Substitutions in an antibody Fv against a PepSY domain-containing protein

The target is a PepSY domain-containing protein from Actinomycetes: MFGRRAWEPAIATILLVHIKRVSSDGLTPTREWSADVTRADGSVRRAKIDEPRWVTDFWPPDAGAVVKVEVDPRTGAVRFDVKNDPQLSLRGQEKLRAEQFKRSLDD

The starting Fv, with heavy (HC) and light (LC) chains each numbered sequentially: VH: QVELVQSGAEVKKPGESLKISCKGSGYSFTDYAIGWVRQAPGKGLEWMGEIFLDYSKIEYSPSFQGQVTISADKSISTAYLQWSSLKASDTAMYYCARDSRKSPYLEYWGQGTLVTVSS VL: DIALTQPASVSGSPGQSITISCTGTSSDFGDDDYVSWYQQHPGKAPKLMIYEFTKRASGVSNRFSGSKSGNTASLTISGLQAEDEADYYCSSYIEDDDIWVFGGGTKLTVL

This is the structural model for those sequences.
């Protein structure tokens, strides 16, 4: 009935992070991002990127970040490439911060 | 305690419209998604679609796209499944279920609404 | 064309262990396509038993366990009891296609 879609790699420059709502306990925001998305052919389109629904290792990028994304060529939909970008991963952020601290100790 | 209470059984004729409901209680309704699952008599479970109240999005199974309408009224914590023109093949049990926020699983289920469409 | 294949039926005697398989038809059935398992007694709504391949839902007996190997998820019921007689469904949310898929269901008979 349906098959795996061929998501295409691309790069997003994050412009703005918008909090759409916060959970009833005040602890969990639902976010959306606006970004300029550069595809493999060099074309650039402004797009909205929604927060991943079910990615437990997701680290939300800040405005100004340049991150890996994927584009659905049929619909133009954009999603974060958490798997292949350490900036978008909680584990990846842990490693980046540990390296930053280690470098701060070097003179 | 989380509860999903569905509207009662329906007996309809082909071509009639129908809107069935699923009322959530015991939790913050807008923090979660509500999915709709069909079970034809003697058959398995089929996902029809889902309304993501926390994301303000609706997703449909390709098998049901354009055949049903999913909606919600947040002010009364109620999700809906709607047909504009019923077919005999729509005879089934219809369940609503609450989806998780962190990973995909359907933890709480309504009791089901039996829809019978006789030709 | 993603489908989850389950055997139509399995049977066992009280006290035995049985395993129900759930196999994806696509090689893309990966680590992030979590599987959940549901038990359905006749005339009742489905009940969540296992989520994220291996995690038991609240209040579910430790006789129920889930596992994954390659493109196959499995539900194992140890110490089989009469009340375990039901239909069992696997399900997965396929992130690449934004859809839920249910397996065809397995009828468990306790002899």
């Amino acid at each position: 009935m349906f098959g795996r879609r061929a998501w295409e790699p691309a790069i997003a420059t994050i412009l703005l992070v918008h909090i759409k709502r916060v959970s009833s306990d005040g602890l969990t925001p639902t976010r959306e991002w606006s970004a300029d998305v550069t595809r493999a052919d060099g074309s650039v389109r402004r797009a909205k990127i929604d927060e991943p629904r079910w990615v437990t290792d997701f680290w939300p990028p800040d405005a100004g970040a340049v991150v890996k994304v994927e584009v659905d060529p049929r619909t133009g939909a954009v999603r974060f490439d958490v798997k292949n970008d350490p900036q978008l991963s909680l584990r990846g952020q842990e490693k980046l911060r540990a390296e930053q601290f280690k470098r701060s100790l070097d003179d | 305690q989380v509860e999903l209470v569905q509207s009662g059984a329906e007996v309809k004729k082909p071509g009639e419209s129908l809107k069935i409901s699923c009322k959530g209680s015991g939790y913050s309704f807008t923090d979660y998604a509500i999915g709709w699952v069909r079970q034809a008599p003697g058959k398995g479970l089929e996902w029809m679609g889902e309304i993501f109240l926390d994301y303000s999005k609706i997703e449909y199974s390709p098998s049901f796209q354009g055949q049903v309408t999913i909606s919600a009224d947040k002010s009364i914590s109620t999700a809906y499944l709607q047909w504009s023109s019923l077919k005999a093949s729509d005879t089934a049990m219809y369940y609503c279920a609450r989806d998780s926020r962190k990973s995909p699983y359907l933890e709480y289920w309504g009791q089901g609404t039996l829809v019978t469409v006789s030709s | 064309d993603i489908a989850l294949t389950q055997p139509a039926s399995v049977s066992g005697s009280p006290g035995q262990s049985i395993t129900i398989s759930c196999t994806g038809t696509s090689s893309d059935f990966g680590d992030d396509d979590y599987v959940s398992w549901y038990q359905q007694h006749p005339g009742k709504a489905p009940k969540l038993m296992i989520y994220e391949f291996t995690k038991r839902a609240s209040g579910v007996s430790n006789r129920f366990s889930g596992s994954k190997s390659g493109n196959t998820a499995s539900l194992t019921i140890s110490g089989l009891q009469a009340e375990d007689e039901a239909d069992y469904y696997c399900s997965s949310y396929i992130e690449d296609d934004d859809i839920w898929v249910f397996g065809g269901g397995t009828k468990l008979t306790v002899l």

Every structure here is computed, and every binding outcome is inferred from those models rather than measured.

1. The first variant changes HC S to T at position 28 and HC F to Y at position 52. In the starting baseline, S28 grazes target S24 and F52 rests against target R53. The pair is predicted to be neutral and is not kept. HC T28 gains a hydrogen bond to S24 and HC Y52 still meets R53, but HC T30 loses its bond to target R21, perhaps offsetting the gain.

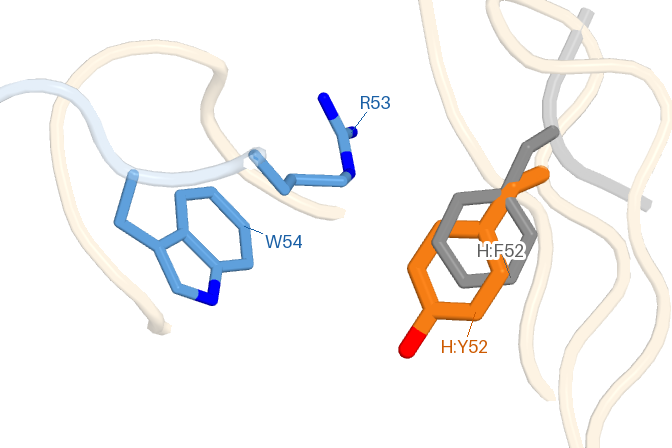
HC F to Y at position 52 near target R53 and W54, with the old side chain gray, the new one orange and target residues blue. Dashes in these pictures mark polar contacts in a single prediction; the text counts only contacts that most of the models share.

2. HC S to D at position 100 comes with LC I to N at position 99. The serine backbone hydrogen-bonds to target W54, and the isoleucine contacts target F2. Predicted affinity decreases sharply. No reliable binding geometry emerges, so contacts cannot explain the loss.

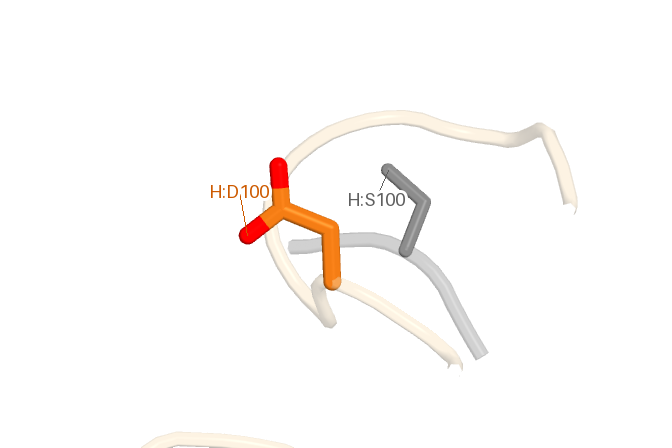
HC S to D at position 100, with no target residue near enough to show.

3. Next are HC F to Q at position 52, against target R53, and LC D to E at position 98, which has no consistent partner. This is predicted to be advantageous and becomes the baseline. HC Q52 still contacts R53, while LC E98 forms salt bridges with target R5 and R79 and lies against W7. Glutamate's extra methylene probably brings the charge within reach, though neither substitution is tested alone.

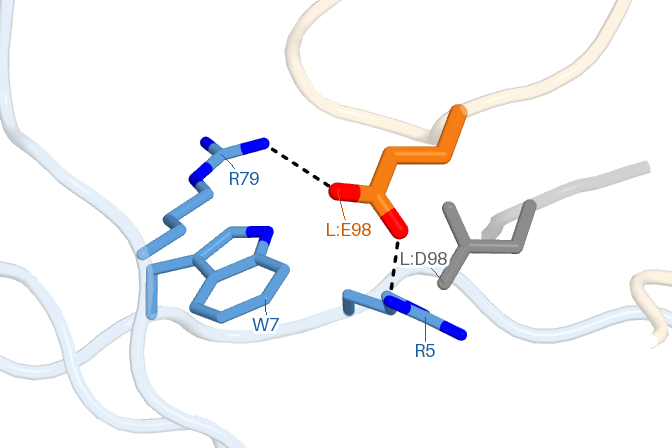
LC D to E at position 98, with target R5, W7 and R79.

4. HC S to Q at position 28 accompanies LC E to D at position 95. The serine grazes target S24, and the glutamate backbone bonds to target R79. The variant is predicted to stabilize the complex, and both substitutions carry forward. LC D95 keeps the backbone bond and adds a salt bridge to R79, suggesting that the shorter acid fits better here. HC Q28 remains peripheral.

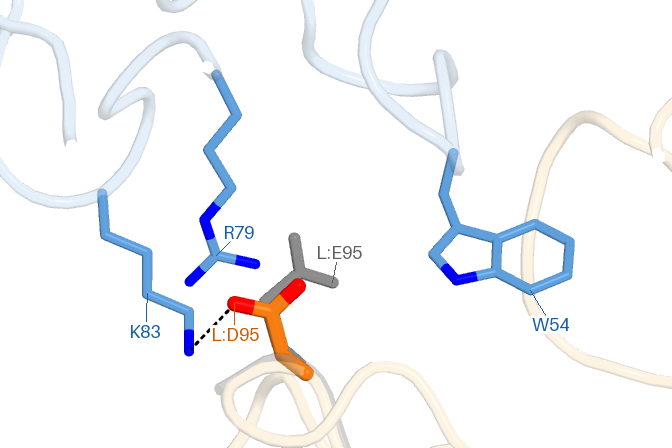
LC E to D at position 95, with target W54, R79 and K83.

5. The HC takes D to E at position 99 and R to H at position 101. D99 pairs with target R53 and contacts W54, while R101 bonds to the target backbone at P52 and R53. Predicted affinity decreases. HC E99 keeps only the salt bridge, HC H101 merely brushes W54, and HC K102 loses its backbone bonds to target V55 and T56. The loop probably sits less snugly.

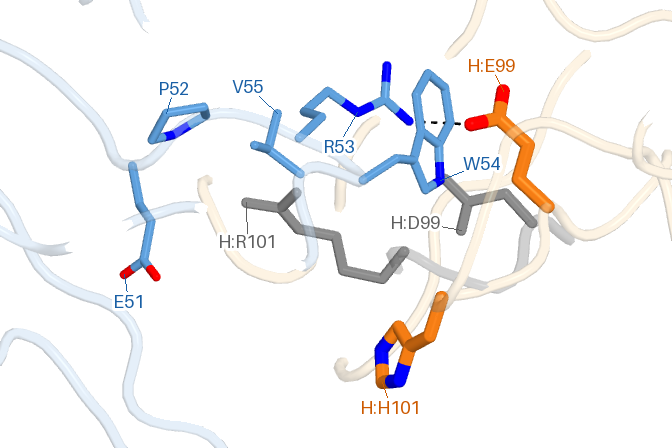
HC D to E at position 99 and R to H at position 101, with target E51 through V55.

6. HC K to R at position 102 is paired with LC Y to M at position 93. The lysine bonds backbone to backbone with target V55 and T56, and the tyrosine lies against target R53 and W54. The result is predicted to be strongly damaging. The binder shifts, those backbone bonds disappear, and LC M93 retains only W54. Either substitution could cause the displacement.

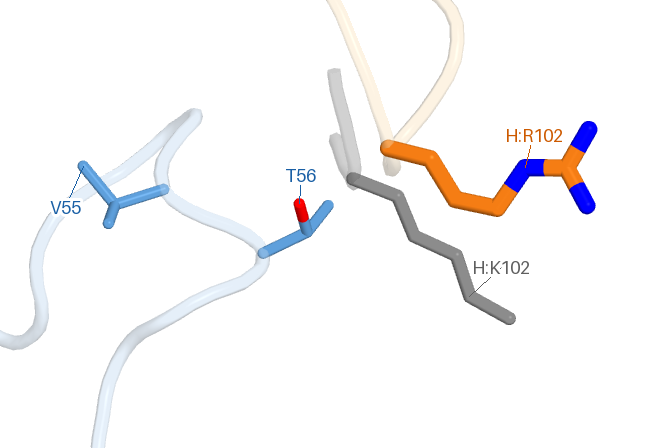
HC K to R at position 102, with target V55 and T56.

7. Here the HC has K to L at position 102 and S to P at position 103. K102 makes the same backbone bonds, and S103 lightly touches target W54 and T56. This is predicted to destabilize the complex severely. The binder cannot be placed with confidence. Proline may distort the loop, but the loss of lysine could also matter.

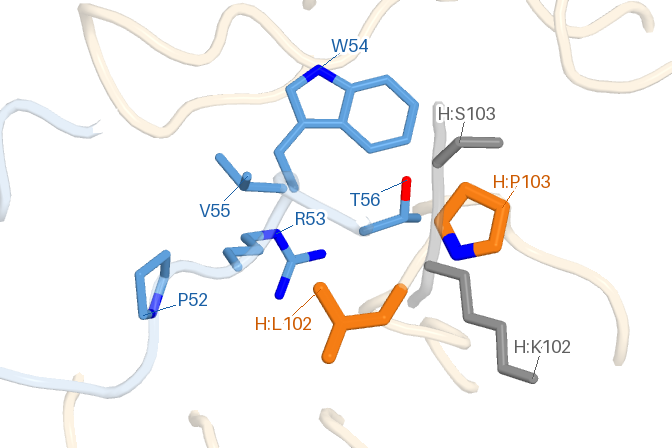
HC K to L at position 102 and S to P at position 103, with target P52 through T56.

8. HC D to Y at position 54 joins LC D to N at position 96. These aspartates form salt bridges with target R21 and R79, and backbone bonds with target K20 and W7, respectively. Predicted affinity increases, making this the baseline. HC Y54 hydrogen-bonds to target R53, LC N96 keeps W7 and adds a bond to the target R5 backbone, and LC D97 gains a salt bridge to target R4. Together these seem to outweigh the lost charge pairs.

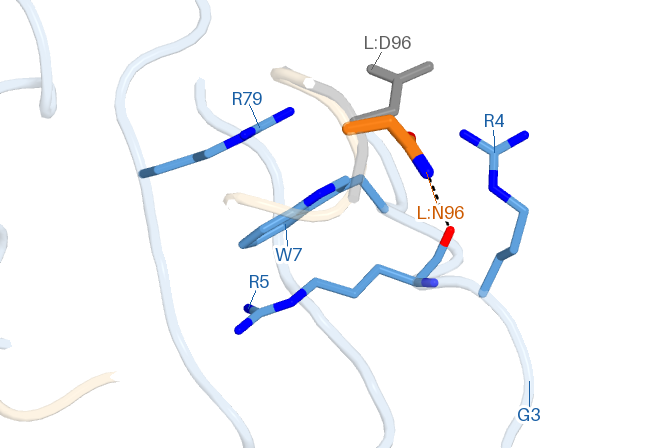
LC D to N at position 96, with target R4, R5, W7 and R79.

9. This variant combines HC Y to D at position 55 with LC N to D at position 96. The tyrosine contacts target T30 and D50 and bonds to the R31 and E51 backbones, while the asparagine bonds to target R5 and W7. The combination is predicted to be deleterious. LC D96 trades R5 for R79, and HC D55 loses the tyrosine's contacts and sits near target D50, where repulsion is likely.

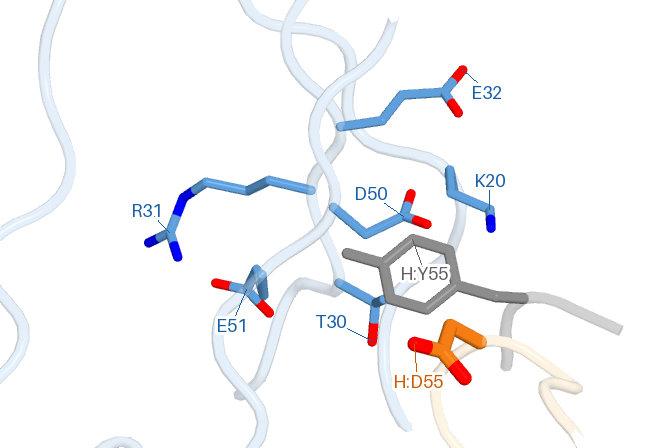
HC Y to D at position 55, with target T30, R31, D50 and E51.

10. HC Y to T at position 54 comes with LC D to Q at position 97. The tyrosine bonds to target R53, and the aspartate engages target R4 and the R5 backbone. The pair is predicted to be tolerated, and the baseline stays. HC T54 reaches target K20 and T30, while LC Q97 loses the salt bridge but lies along R4 and R5, apparently an even exchange.

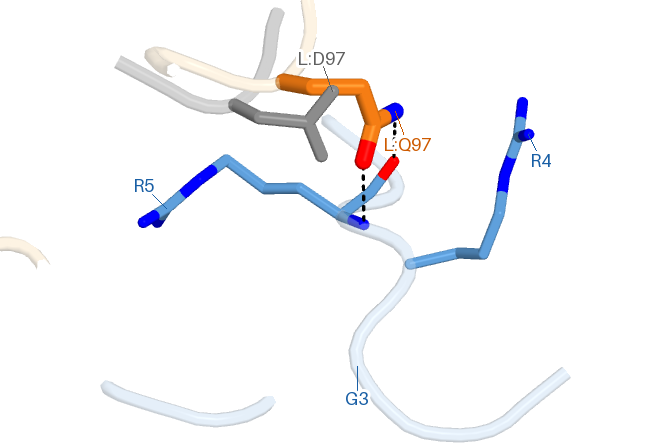
LC D to Q at position 97, with target G3, R4 and R5.

11. The HC receives Y to V at position 55, which touches target T30, R31, D50 and E51, and P to I at position 104, against target W54. Predicted affinity decreases. HC I104 keeps W54, but HC V55 only skims target K20 and T30, and HC K102 loses its backbone bonds. Valine is probably too short for this site, though removing proline may also loosen its loop.

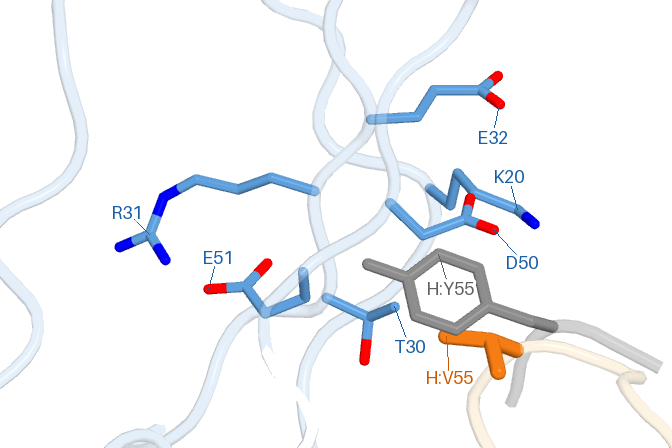
HC Y to V at position 55, with target K20, T30, D50 and E51.

12. HC D to S at position 31 is tried with HC Y to K at position 55. The aspartate contacts target S23 and S24, and the tyrosine bridges target T30 and D50. The effect is predicted to be neutral, so neither is kept. HC S31 makes little contact, but HC K55 preserves the D50 contact and the bond to the target E51 backbone. A long hydrogen-bond donor seems able to stand in for tyrosine.

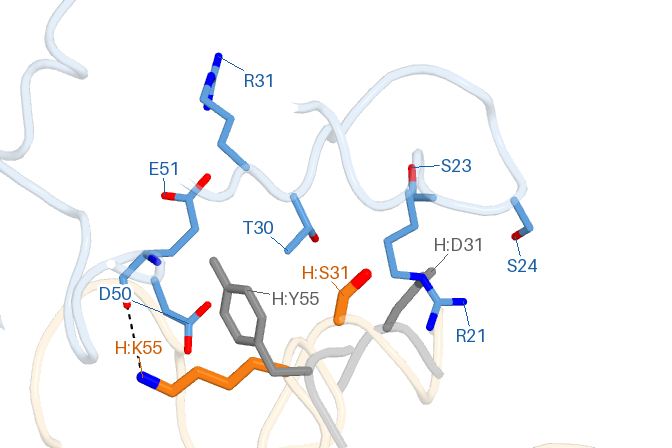
HC D to S at position 31 and Y to K at position 55, with target S23, S24, D50 and E51.

13. Now the HC has Y to F at position 55 and D to K at position 99. Y55 bonds to the target R31 and E51 backbones, and D99 pairs with target R53. This is predicted to be highly deleterious, and no dependable model of the complex results. Lysine plausibly repels R53, although the missing hydroxyl could contribute.

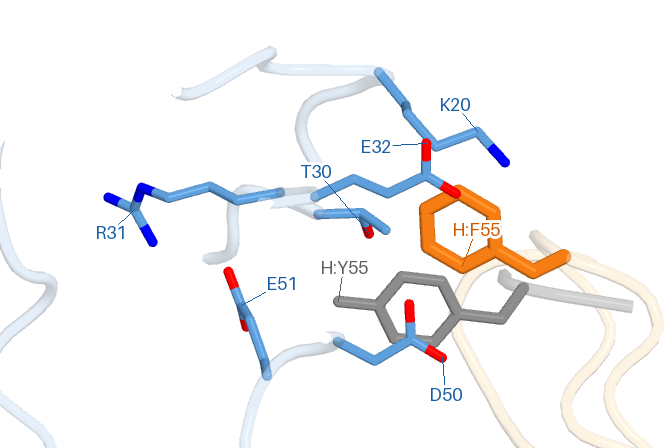
HC Y to F at position 55, overlaid on the baseline pose, with target T30, R31, D50 and E51.

14. HC D to S at position 31, beside target S23 and S24, is combined with HC S to E at position 103, at the edge of target W54 and T56. Predicted affinity decreases steeply, and the binder's placement is uncertain. Since HC S31 is tolerated in variant 12, suspicion falls on the glutamate, which may be too large or too charged.

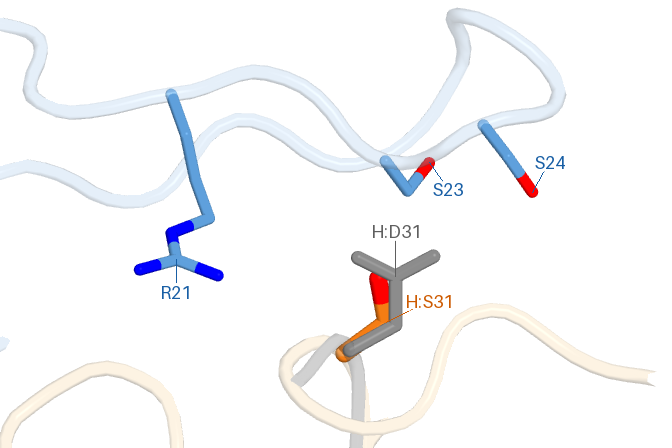
HC D to S at position 31, overlaid on the baseline pose, with target R21, S23 and S24.

15. The substitutions are HC A to D at position 33 and HC E to N at position 50. The alanine scarcely reaches target R53, while the glutamate forms a salt bridge with it. The variant is predicted to destabilize the complex. HC D33 and E59 now pair with R53, but HC N50 hardly touches it and HC Y54 loses its bond. Charge placement appears to matter more than simply having acids nearby.

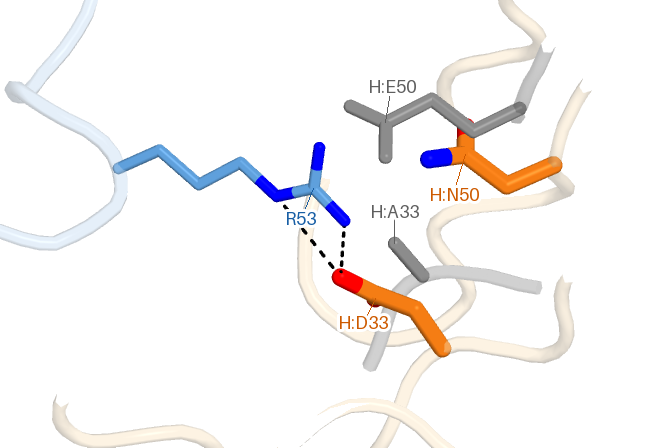
HC A to D at position 33 and E to N at position 50, with target R53.

16. HC T to E at position 30 accompanies HC K to R at position 57. The threonine bonds to target R21 through side chain and backbone, and the lysine pairs with target D50. Predicted affinity is essentially unchanged, and the baseline stands. HC E30 keeps the backbone bond and HC R57 has no lasting partner, suggesting that the D50 salt bridge is dispensable.

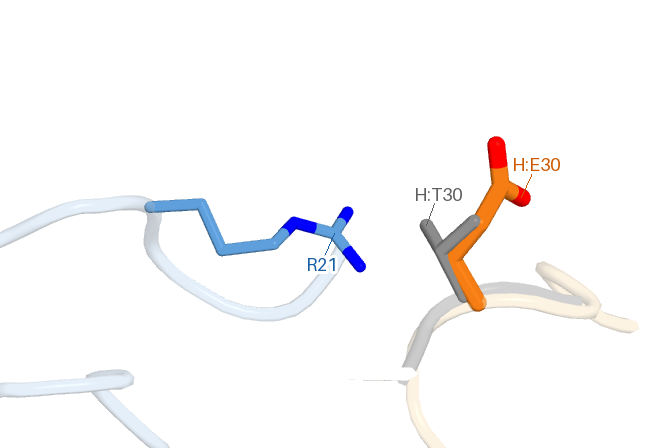
HC T to E at position 30, with target R21.

17. The HC takes Q to Y at position 28, which rests on target S24, and R to F at position 101, which hydrogen-bonds to target T30. The pair is predicted to be damaging. HC Y28 keeps S24, while HC F101 lies against target T28 and HC K102 loses its backbone bonds. As in variant 5, replacing this arginine may unsettle the loop.

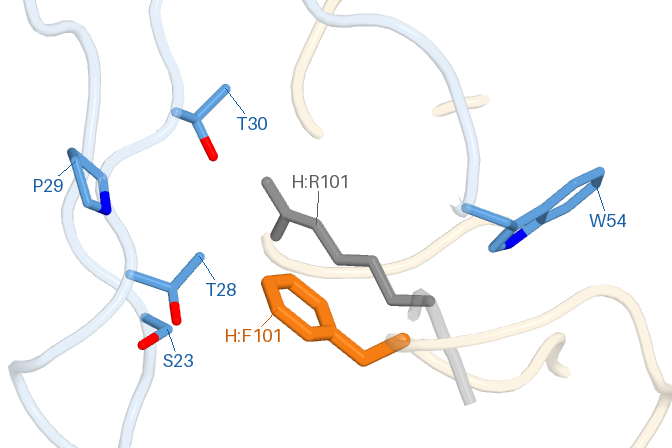
HC R to F at position 101, with target T28, P29, T30 and W54.

18. HC Y to H at position 54 comes with LC E to H at position 98. The tyrosine bonds to target R53, and the glutamate bridges target R5 and R79 beside W7. A large decrease in affinity is predicted. LC H98 keeps W7 but loses both salt bridges, and HC H54 makes only glancing contacts. Because threonine is tolerated at HC position 54, the lost acid is the likelier cause.

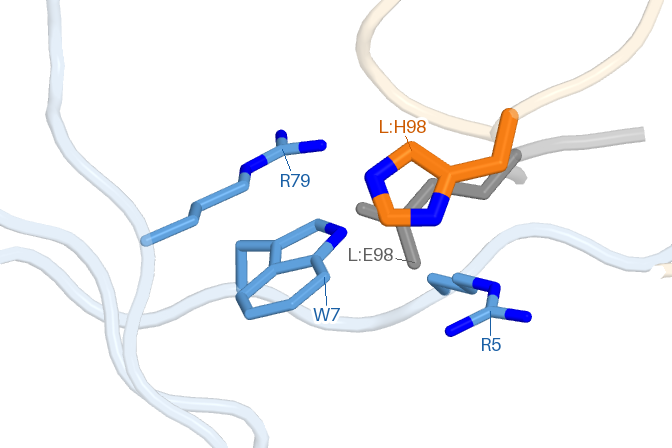
LC E to H at position 98, with target R5, W7 and R79.

The best design is variant 8, carrying HC Q28, Q52 and Y54 with LC D95, N96 and E98. It is predicted to bind far better than the start, with moderate confidence in the modelled interface.

Its sequence is: VH: QVELVQSGAEVKKPGESLKISCKGSGYQFTDYAIGWVRQAPGKGLEWMGEIQLYYSKIEYSPSFQGQVTISADKSISTAYLQWSSLKASDTAMYYCARDSRKSPYLEYWGQGTLVTVSS VL: DIALTQPASVSGSPGQSITISCTGTSSDFGDDDYVSWYQQHPGKAPKLMIYEFTKRASGVSNRFSGSKSGNTASLTISGLQAEDEADYYCSSYIDNDEIWVFGGGTKLTVL

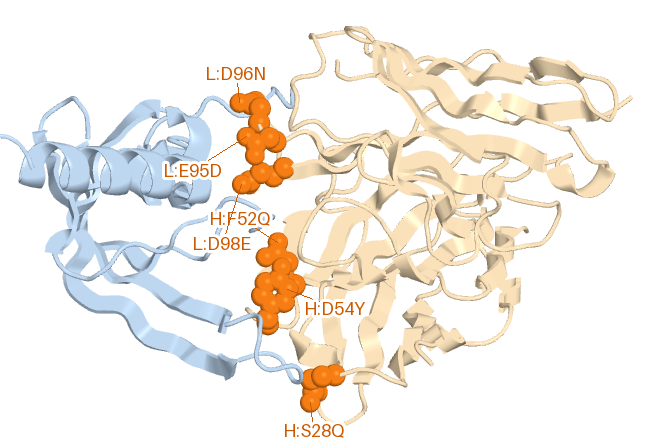
The final complex, with the target pale blue, the binder pale orange and side chains that differ from the start as orange spheres.

For this target, the predictions favor well-placed acids facing its arginines: LC D95 and E98 at target R79, E98 also at R5, and HC E50 and D99 around target R53. Length seems to matter, with aspartate favored at LC position 95 and glutamate at 98. Neutral amides can serve at LC positions 96 and 97, along the target backbone at R5.

The models also favor LC Y93 and HC P104 against target W54, a long hydrogen-bond donor such as tyrosine or lysine at HC position 55, and an intact HC loop from 99 to 104 that holds K102 against target V55 and T56. HC positions 28, 30, 31 and 57 look more permissive. The predictions argue against a short or acidic residue at HC 55, a positive charge at HC 99, proline or glutamate at HC 103, and removing the acid at LC 98. Since substitutions come in pairs throughout, each single-position preference remains an inference.